Student: The target is a phage tail assembly protein from Allobaculum stercoricanis, possibly just one domain of it, and the binder is an 80-residue minibinder.

Target sequence: MAQKFSFKKLKKAIFPVELPDGTTVTLREPTKAELEAINDAGQQEDMVSLLALALSANLEGKTFSAEDFDEFSVTELLQFSQAYTDFINELYPKN

Starting binder: SKTPRERMRIYSEMVAEFREQGNPYYRMTVAFTIALLRLLARELEELARRGPLTEEERREFEEIQRALREFRELREELNA

Predicted starting complex, target first:
């Protein structure tokens, strides 16, 4: 049987996140379209808008909005944004 | 334990490294950095409404505003 390329067999980085209510959402690399949406939303300079788009790139099919972060403290938003940025930085290795 | 100035320097170095390597996430990182700086500025604005900022807090606010200007200019360059 001839070799074939399989998108399903690609190694995919994940970032499991436990929300303040204790539930888990599993973040993945954004698609090209999702990345462009996040980049476009950057003009708003609004952390919760960016996080809503970032967290909507998950394996569970959940969609988030800025309002889902109303219960987060500023410290939680700052710390989570750092953790998410660390995850993103590791998606594109320097090698 | 990191000061806002140290955080801003770390982010600037990350963005420059991403651009040099051709990292497809450099625009997203700039967007998150700007949004983070806006959150830090809002914290100091809230403190200022409750009473005068200390000299250290005032300097931090000025540094945040300078960093915002620099990253906004970078964003415009990347979007051009």
């Amino acid at each position: 049987m001839a070799q074939k390329f399989s998108f399903k067999k690609l190694k995919k980085a994940i970032f499991p996140v436990e929300l303040p209510d204790g539930t888990t959402v599993t973040l993945r690399e954004p698609t090209k379209a999702e990345l462009e949406a996040i980049n476009d939303a950057g003009q708003q300079e609004d952390m919760v808008s960016l996080l809503a788009l970032a967290l909507s790139a998950n394996l569970e099919g959940k969609t988030f909005s800025a309002e889902d972060f109303d219960e987060f403290s500023v410290t939680e938003l700052l710390q989570f944004s750092q953790a998410y940025t660390d995850f993103i930085n590791e998606l594109y290795p320097k090698n | 334990s990191k000061t806002p100035r140290e955080r801003m320097r770390i982010y600037s170095e990350m963005v420059a490294e991403f651009r040099e390597q051709g990292n497809p996430y450099y625009r997203m990182t700039v967007a998150f950095t700007i949004a983070l700086l806006r959150l830090l500025a809002r914290e100091l604005e809230e403190l200022a409404r409750r009473g005068p900022l200390t000299e250290e807090e005032r300097r931090e606010f000025e540094e945040i505003q300078r960093a915002l200007r620099e990253f906004r200019e970078l964003r415009e360059e990347l979007n051009a």

What is the site like?

Tutor: It is mostly helical, with hydrophobic target residues such as Met47, Leu50, Leu78 and Ile88 alongside polar ones such as Asn39, Glu45 and Gln82. All structures and binding effects here are computed, not measured. Every substitution is in the binder.

Student: Does tyrosine 11 to histidine help, hurt or make no difference?

Tutor: It is predicted to help. Tyr11 hydrogen-bonds to the target's Gln82, while histidine only grazes Gln82 and Thr85. The binder's Arg7 and Met14 now reach the target's Leu78 and Thr85, so the smaller ring may let the first helix settle better. This mutant becomes the running best.

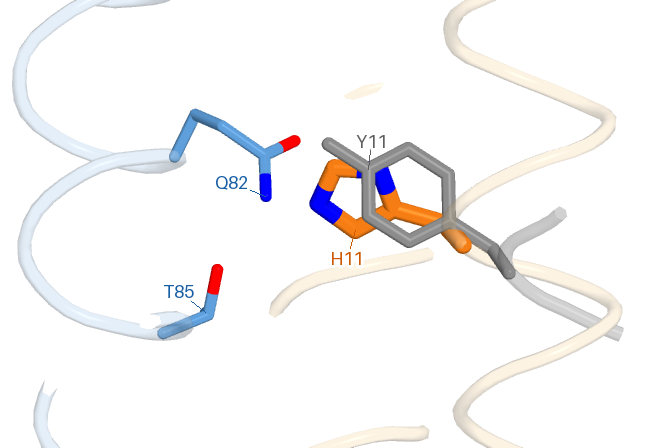
Tyrosine 11 to histidine near the target's Gln82 and Thr85, with the old side chain gray, the new one orange and target residues blue. The close-ups each come from a single predicted structure, whose polar contacts are dashed; the text counts only contacts that most of the models share.

Student: What happens with asparagine 23 to phenylalanine plus phenylalanine 32 to histidine?

Tutor: Predicted binding falls sharply. Phe23 adds the target's Leu91 and Pro93 to the existing Tyr92 contact. But Phe32 lies against the target's Met47, Leu50, Leu51, Tyr84 and Thr85, and histidine keeps only Thr85. A polar ring probably suits that greasy pocket poorly, though the pairing prevents firm blame.

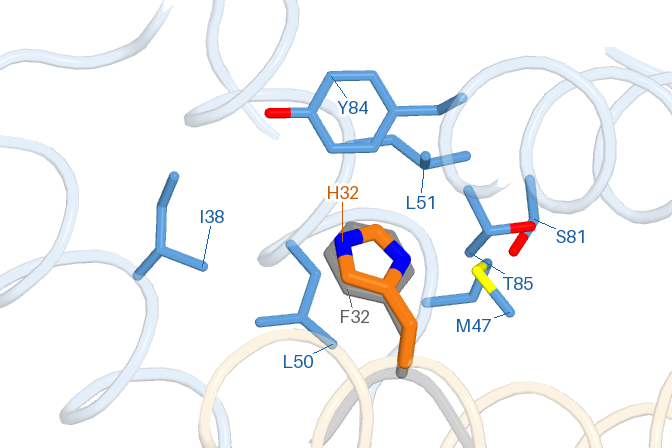
Phenylalanine 32 to histidine among the target's Met47, Leu50, Leu51, Tyr84 and Thr85.

Student: How does phenylalanine 18 to tryptophan with arginine 27 to glutamate stack up against the running best?

Tutor: Behind it, in the prediction. Trp18 keeps the target's Asn89, adding a hydrogen bond there and contact with Ile88. Glu27 still meets the target's Asn39 but loses arginine's salt bridge to Asp40. Like charges may repel there, or the larger ring may disturb the fit.

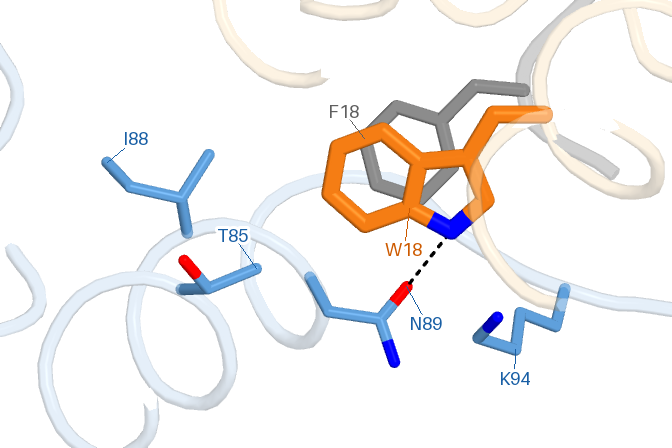
Phenylalanine 18 to tryptophan near the target's Ile88 and Asn89.

Student: Is alanine 35 to asparagine enhancing, neutral or detrimental?

Tutor: Strongly detrimental to predicted affinity. Alanine rests against the target's Met47, and asparagine also reaches Leu50. That puts a larger, polar group in hydrophobic surroundings, which probably explains why contacts shift elsewhere.

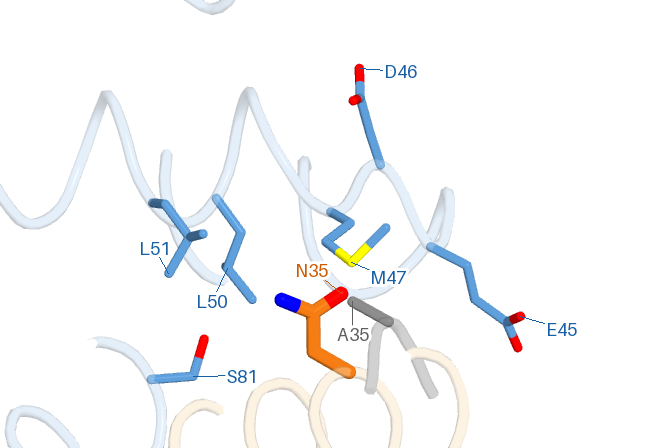
Alanine 35 to asparagine beside the target's Met47 and Leu50.

Student: Would phenylalanine 32 to leucine with leucine 39 to methionine tighten or loosen the grip?

Tutor: Loosen it, the model predicts. Met39 keeps leucine's target partners, Met47, Val74, Leu77 and Leu78, whereas Leu32 retains only Leu50 from the ring's pocket. That suggests the pocket needs bulk as well as hydrophobicity, although neither substitution appears alone.

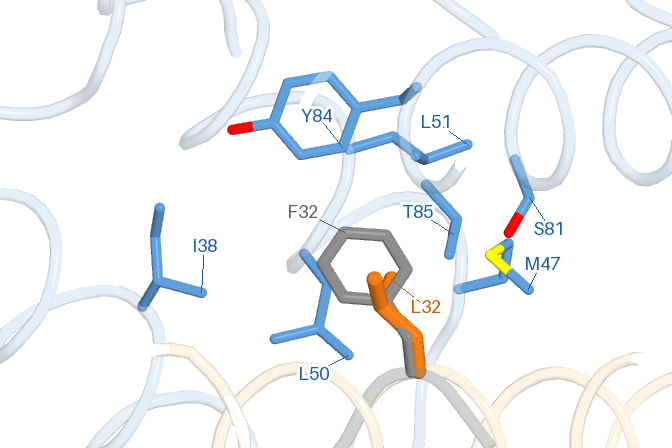
Phenylalanine 32 to leucine among the target's Met47, Leu50, Leu51 and Tyr84.

Student: How would you rate alanine 31 to threonine with arginine 38 to leucine?

Tutor: It is predicted to hurt badly. Thr31 touches the target's Gly42 as well as Leu50, and Leu38 stays beside the target's Glu45 but cannot form arginine's salt bridge. The binder's Met28 also loses its backbone hydrogen bond to the target's Asn39. Crowding, lost charge or both could be responsible.

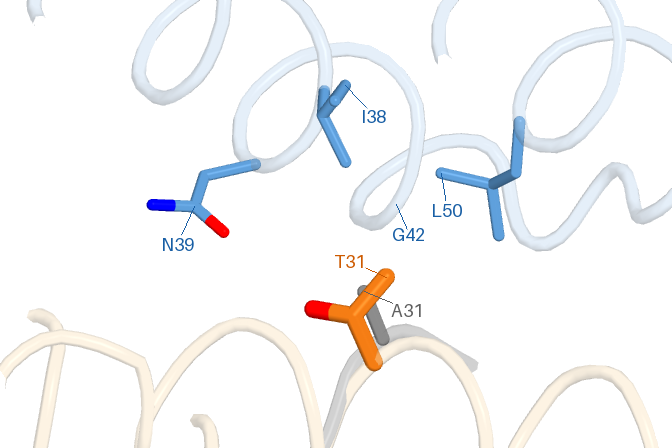
Alanine 31 to threonine near the target's Gly42 and Leu50.

Student: What happens to binding with isoleucine 34 to proline?

Tutor: It is expected to drop steeply. Ile34 leans on the target's Glu45, but the mutant cannot be placed reliably, so its contacts are unknown. Proline lacks the backbone hydrogen a helix needs and probably distorts the binder's second helix.

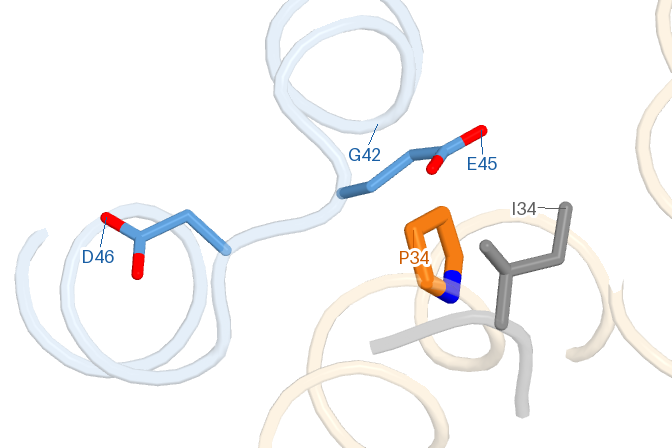
Isoleucine 34 to proline, overlaid on the earlier design's pose, near the target's Gly42, Glu45 and Asp46.

Student: Where does glutamate 43 to phenylalanine stand against the running best?

Tutor: Roughly level in predicted binding. Glutamate touches the target's Val74, while the ring finds no lasting partner, so that contact seems to matter little. The running best keeps Glu43.

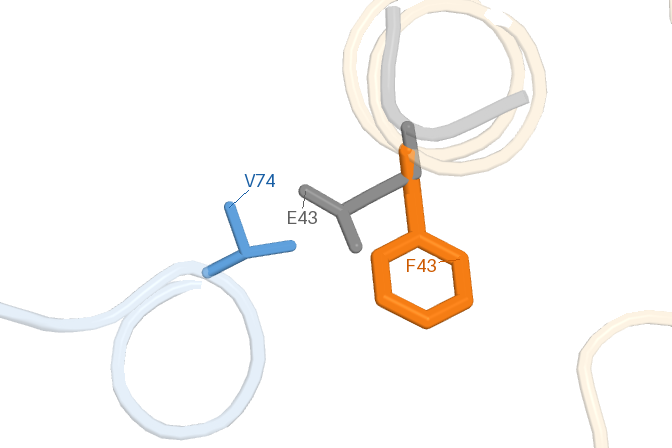
Glutamate 43 to phenylalanine near the target's Val74.

Student: How would you classify arginine 72 to glutamate?

Tutor: Highly detrimental, by prediction. Arg72's salt bridge to the target's Glu45 disappears, and the binder's Ile34 and Arg38 lose hold of Glu45 too. The new negative charge plausibly repels that residue from its whole cluster of partners.

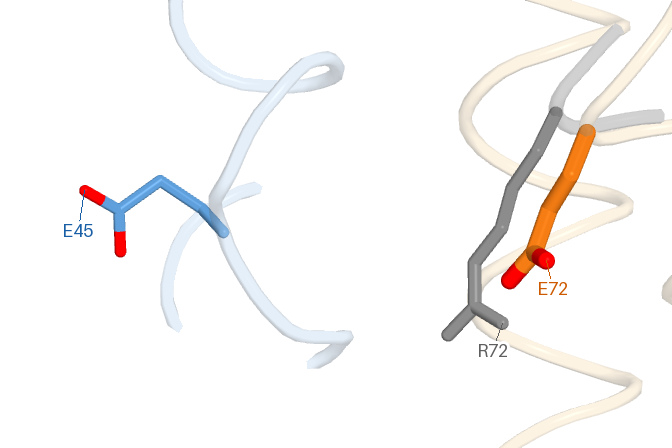
Arginine 72 to glutamate near the target's Glu45.

Student: Does the grip tighten or loosen with tyrosine 25 to glutamine plus arginine 27 to methionine?

Tutor: The modelled grip loosens greatly. Tyr25 hydrogen-bonds to the target's Glu29 and nestles against Pro30, Leu35, Ile88 and Leu91, while glutamine reaches only Tyr92. Met27 keeps the target's Asn39 but loses the Asp40 salt bridge. The ring's many lost contacts look the likelier cause, though this pair cannot prove it.

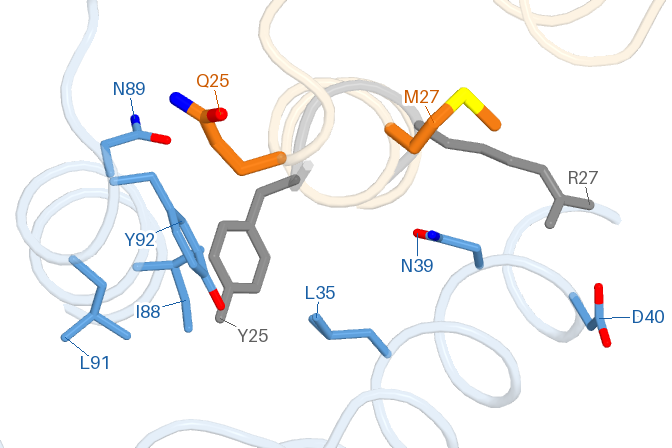
Tyrosine 25 to glutamine and arginine 27 to methionine near the target's Leu35, Asn39, Asp40, Ile88 and Tyr92.

Student: Does arginine 7 to tyrosine with arginine 27 to glutamine help or hurt?

Tutor: It helps, according to the model. Tyr7 meets the target's Leu78 as arginine does, and an aromatic ring may suit leucine better than a charged chain. Gln27 keeps the target's Asn39 without the Asp40 salt bridge, so that bridge appears dispensable. The credit cannot be divided, and both substitutions join His11 in the running best.

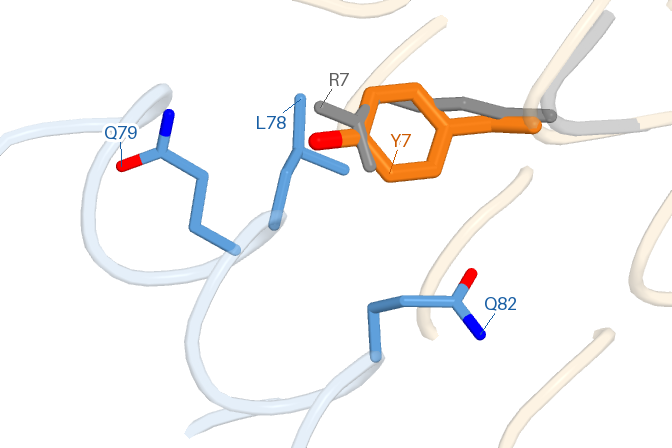
Arginine 7 to tyrosine near the target's Leu78, Gln79 and Gln82.

Student: What follows from asparagine 23 to methionine with asparagine 79 to lysine?

Tutor: Predicted binding decreases a great deal. Position 23 still touches the target's Tyr92, and position 79 still skims its Gln43. The binder's Gln21 loses Tyr92, while its Gln27 gains a hydrogen bond to the target's Asn39. These small shifts do not explain so large a fall.

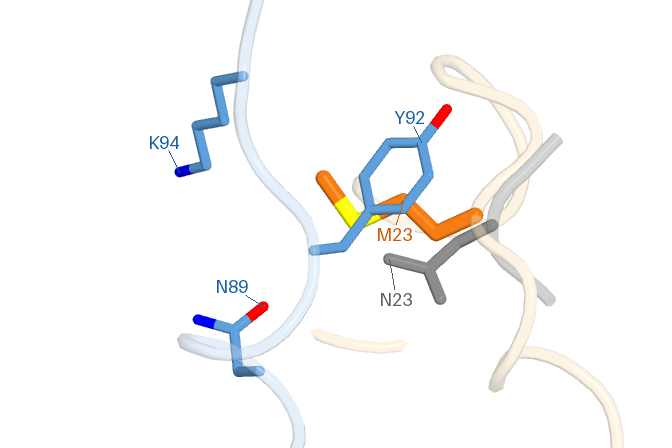
Asparagine 23 to methionine near the target's Asn89, Tyr92 and Lys94.

Student: How does alanine 35 to leucine compare with the running best?

Tutor: It is predicted to be far behind. Alanine sits against the target's Asp46 and Met47. Leucine reaches Met47 and Leu51, and the binder's Phe32 loses those very partners. Since polar asparagine also fares badly here, size is probably the problem.

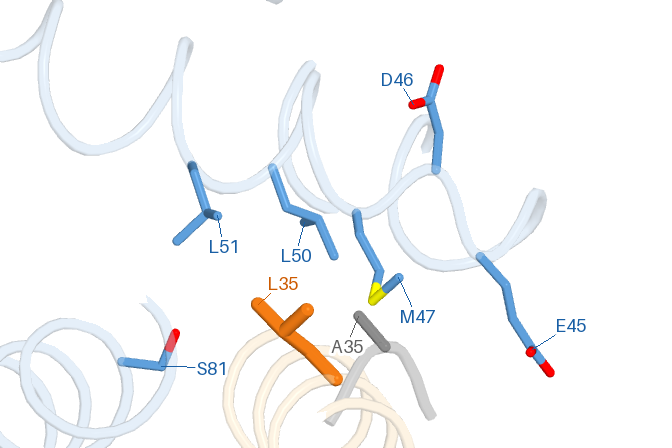
Alanine 35 to leucine beside the target's Asp46, Met47 and Leu51.

Student: Would you call arginine 75 to glutamine enhancing, neutral or detrimental?

Tutor: Neutral for predicted affinity. Glutamine keeps the hydrogen bond to the backbone of the target's Gly42, but gives up the Gln43 contact and the Glu45 salt bridge. The binder's Arg38 and Arg72 may satisfy Glu45 well enough. Arg75 stays in the running best.

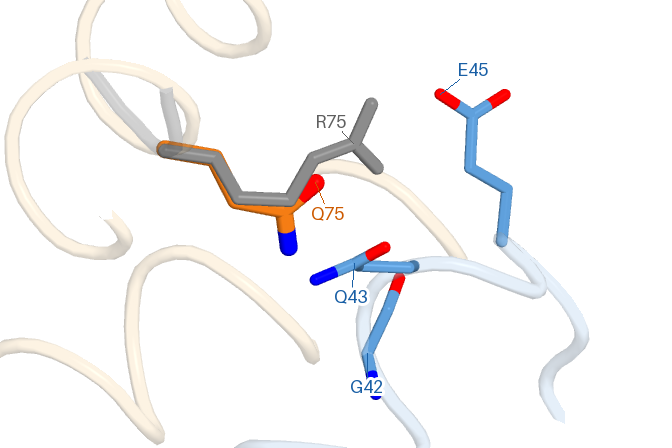
Arginine 75 to glutamine near the target's Gly42, Gln43 and Glu45.

Student: Would glutamine 27 to serine with leucine 40 to isoleucine tighten or loosen the grip?

Tutor: Neither, the prediction suggests. Serine hydrogen-bonds to the target's Asn39, which glutamine simply rests against, and isoleucine keeps leucine's contact with the target's Leu78. Both partners stay engaged, which may be why little changes. Neither substitution is carried forward.

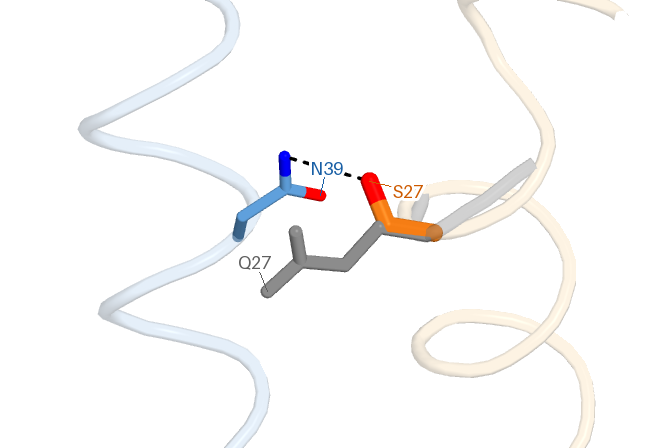
Glutamine 27 to serine beside the target's Asn39.

Student: How do you rate histidine 11 to serine?

Tutor: It hurts predicted binding severely. Histidine's light touch on the target's Gln82 and Thr85 is gone, and the binder's Gln21 loses the target's Tyr92. The contacts hardly account for the size of the drop, but with tyrosine also behind histidine, an intermediate size may fit best.

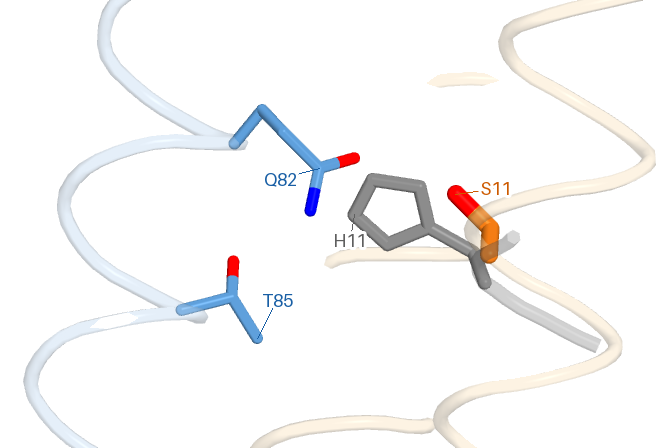
Histidine 11 to serine near the target's Gln82 and Thr85.

Student: What happens if methionine 14 to glutamine comes with alanine 35 to isoleucine?

Tutor: Computed binding decreases markedly. Position 14 trades contact with the target's Thr85 for a hydrogen bond to Asp86. Ile35 presses on the target's Met47 and Leu50, and the binder's Phe32 loses Met47 and Thr85. This resembles the earlier crowding at position 35, though Gln14 may contribute.

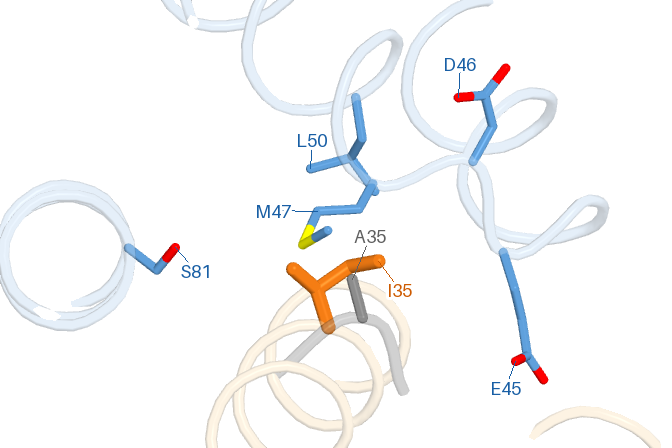
Alanine 35 to isoleucine beside the target's Asp46, Met47 and Leu50.

Student: How does glutamate 76 to aspartate with asparagine 79 to aspartate stack up?

Tutor: About level with the running best in the prediction, so it is not kept. Both original residues only brush the target's Gln43. Asp76 does likewise and Asp79 forms a hydrogen bond to it, while the binder's Arg75 loses some contact with the target's Glu45. A hydrogen bond at the rim may add little, since water competes for it.

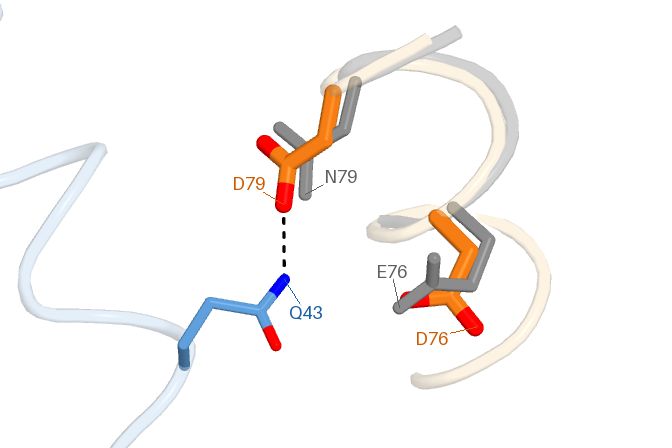
Glutamate 76 to aspartate and asparagine 79 to aspartate near the target's Gln43.

Student: Which design is best overall?

Tutor: The one with arginine 7 to tyrosine, tyrosine 11 to histidine and arginine 27 to glutamine. Its predicted binding is far better than the starting design's, and its interface is modelled with confidence.

Final binder: SKTPREYMRIHSEMVAEFREQGNPYYQMTVAFTIALLRLLARELEELARRGPLTEEERREFEEIQRALREFRELREELNA

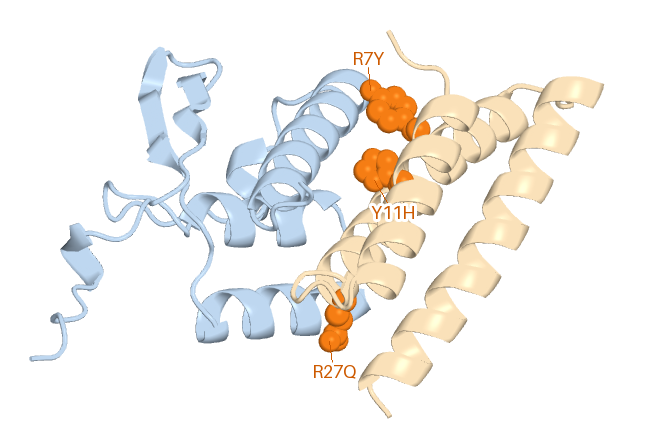
The final complex, with the target pale blue, the binder pale orange and side chains that differ from the start as orange spheres.

Student: So what does this target want from a binder?

Tutor: The predictions favor large aromatic anchors: Phe32 in the target's pocket around Met47, Leu50, Leu51 and Tyr84, and Tyr25 between its Glu29 and Ile88, although both are only replaced in pairs. The binder's Met28, Leu36, Leu39 and Leu40 extend the hydrophobic surface, and position 35 does best as a small alanine.

They also favor positive charge facing the target's Glu45, from Arg72 and probably Arg38, while position 75 tolerates glutamine. Histidine is preferred at 11, and Tyr7 against the target's Leu78 does well together with an uncharged Gln27.

The things to avoid are bulk at 35, negative charge at 72, serine at 11, proline within the second helix and, probably, smaller or more polar replacements for the aromatic anchors.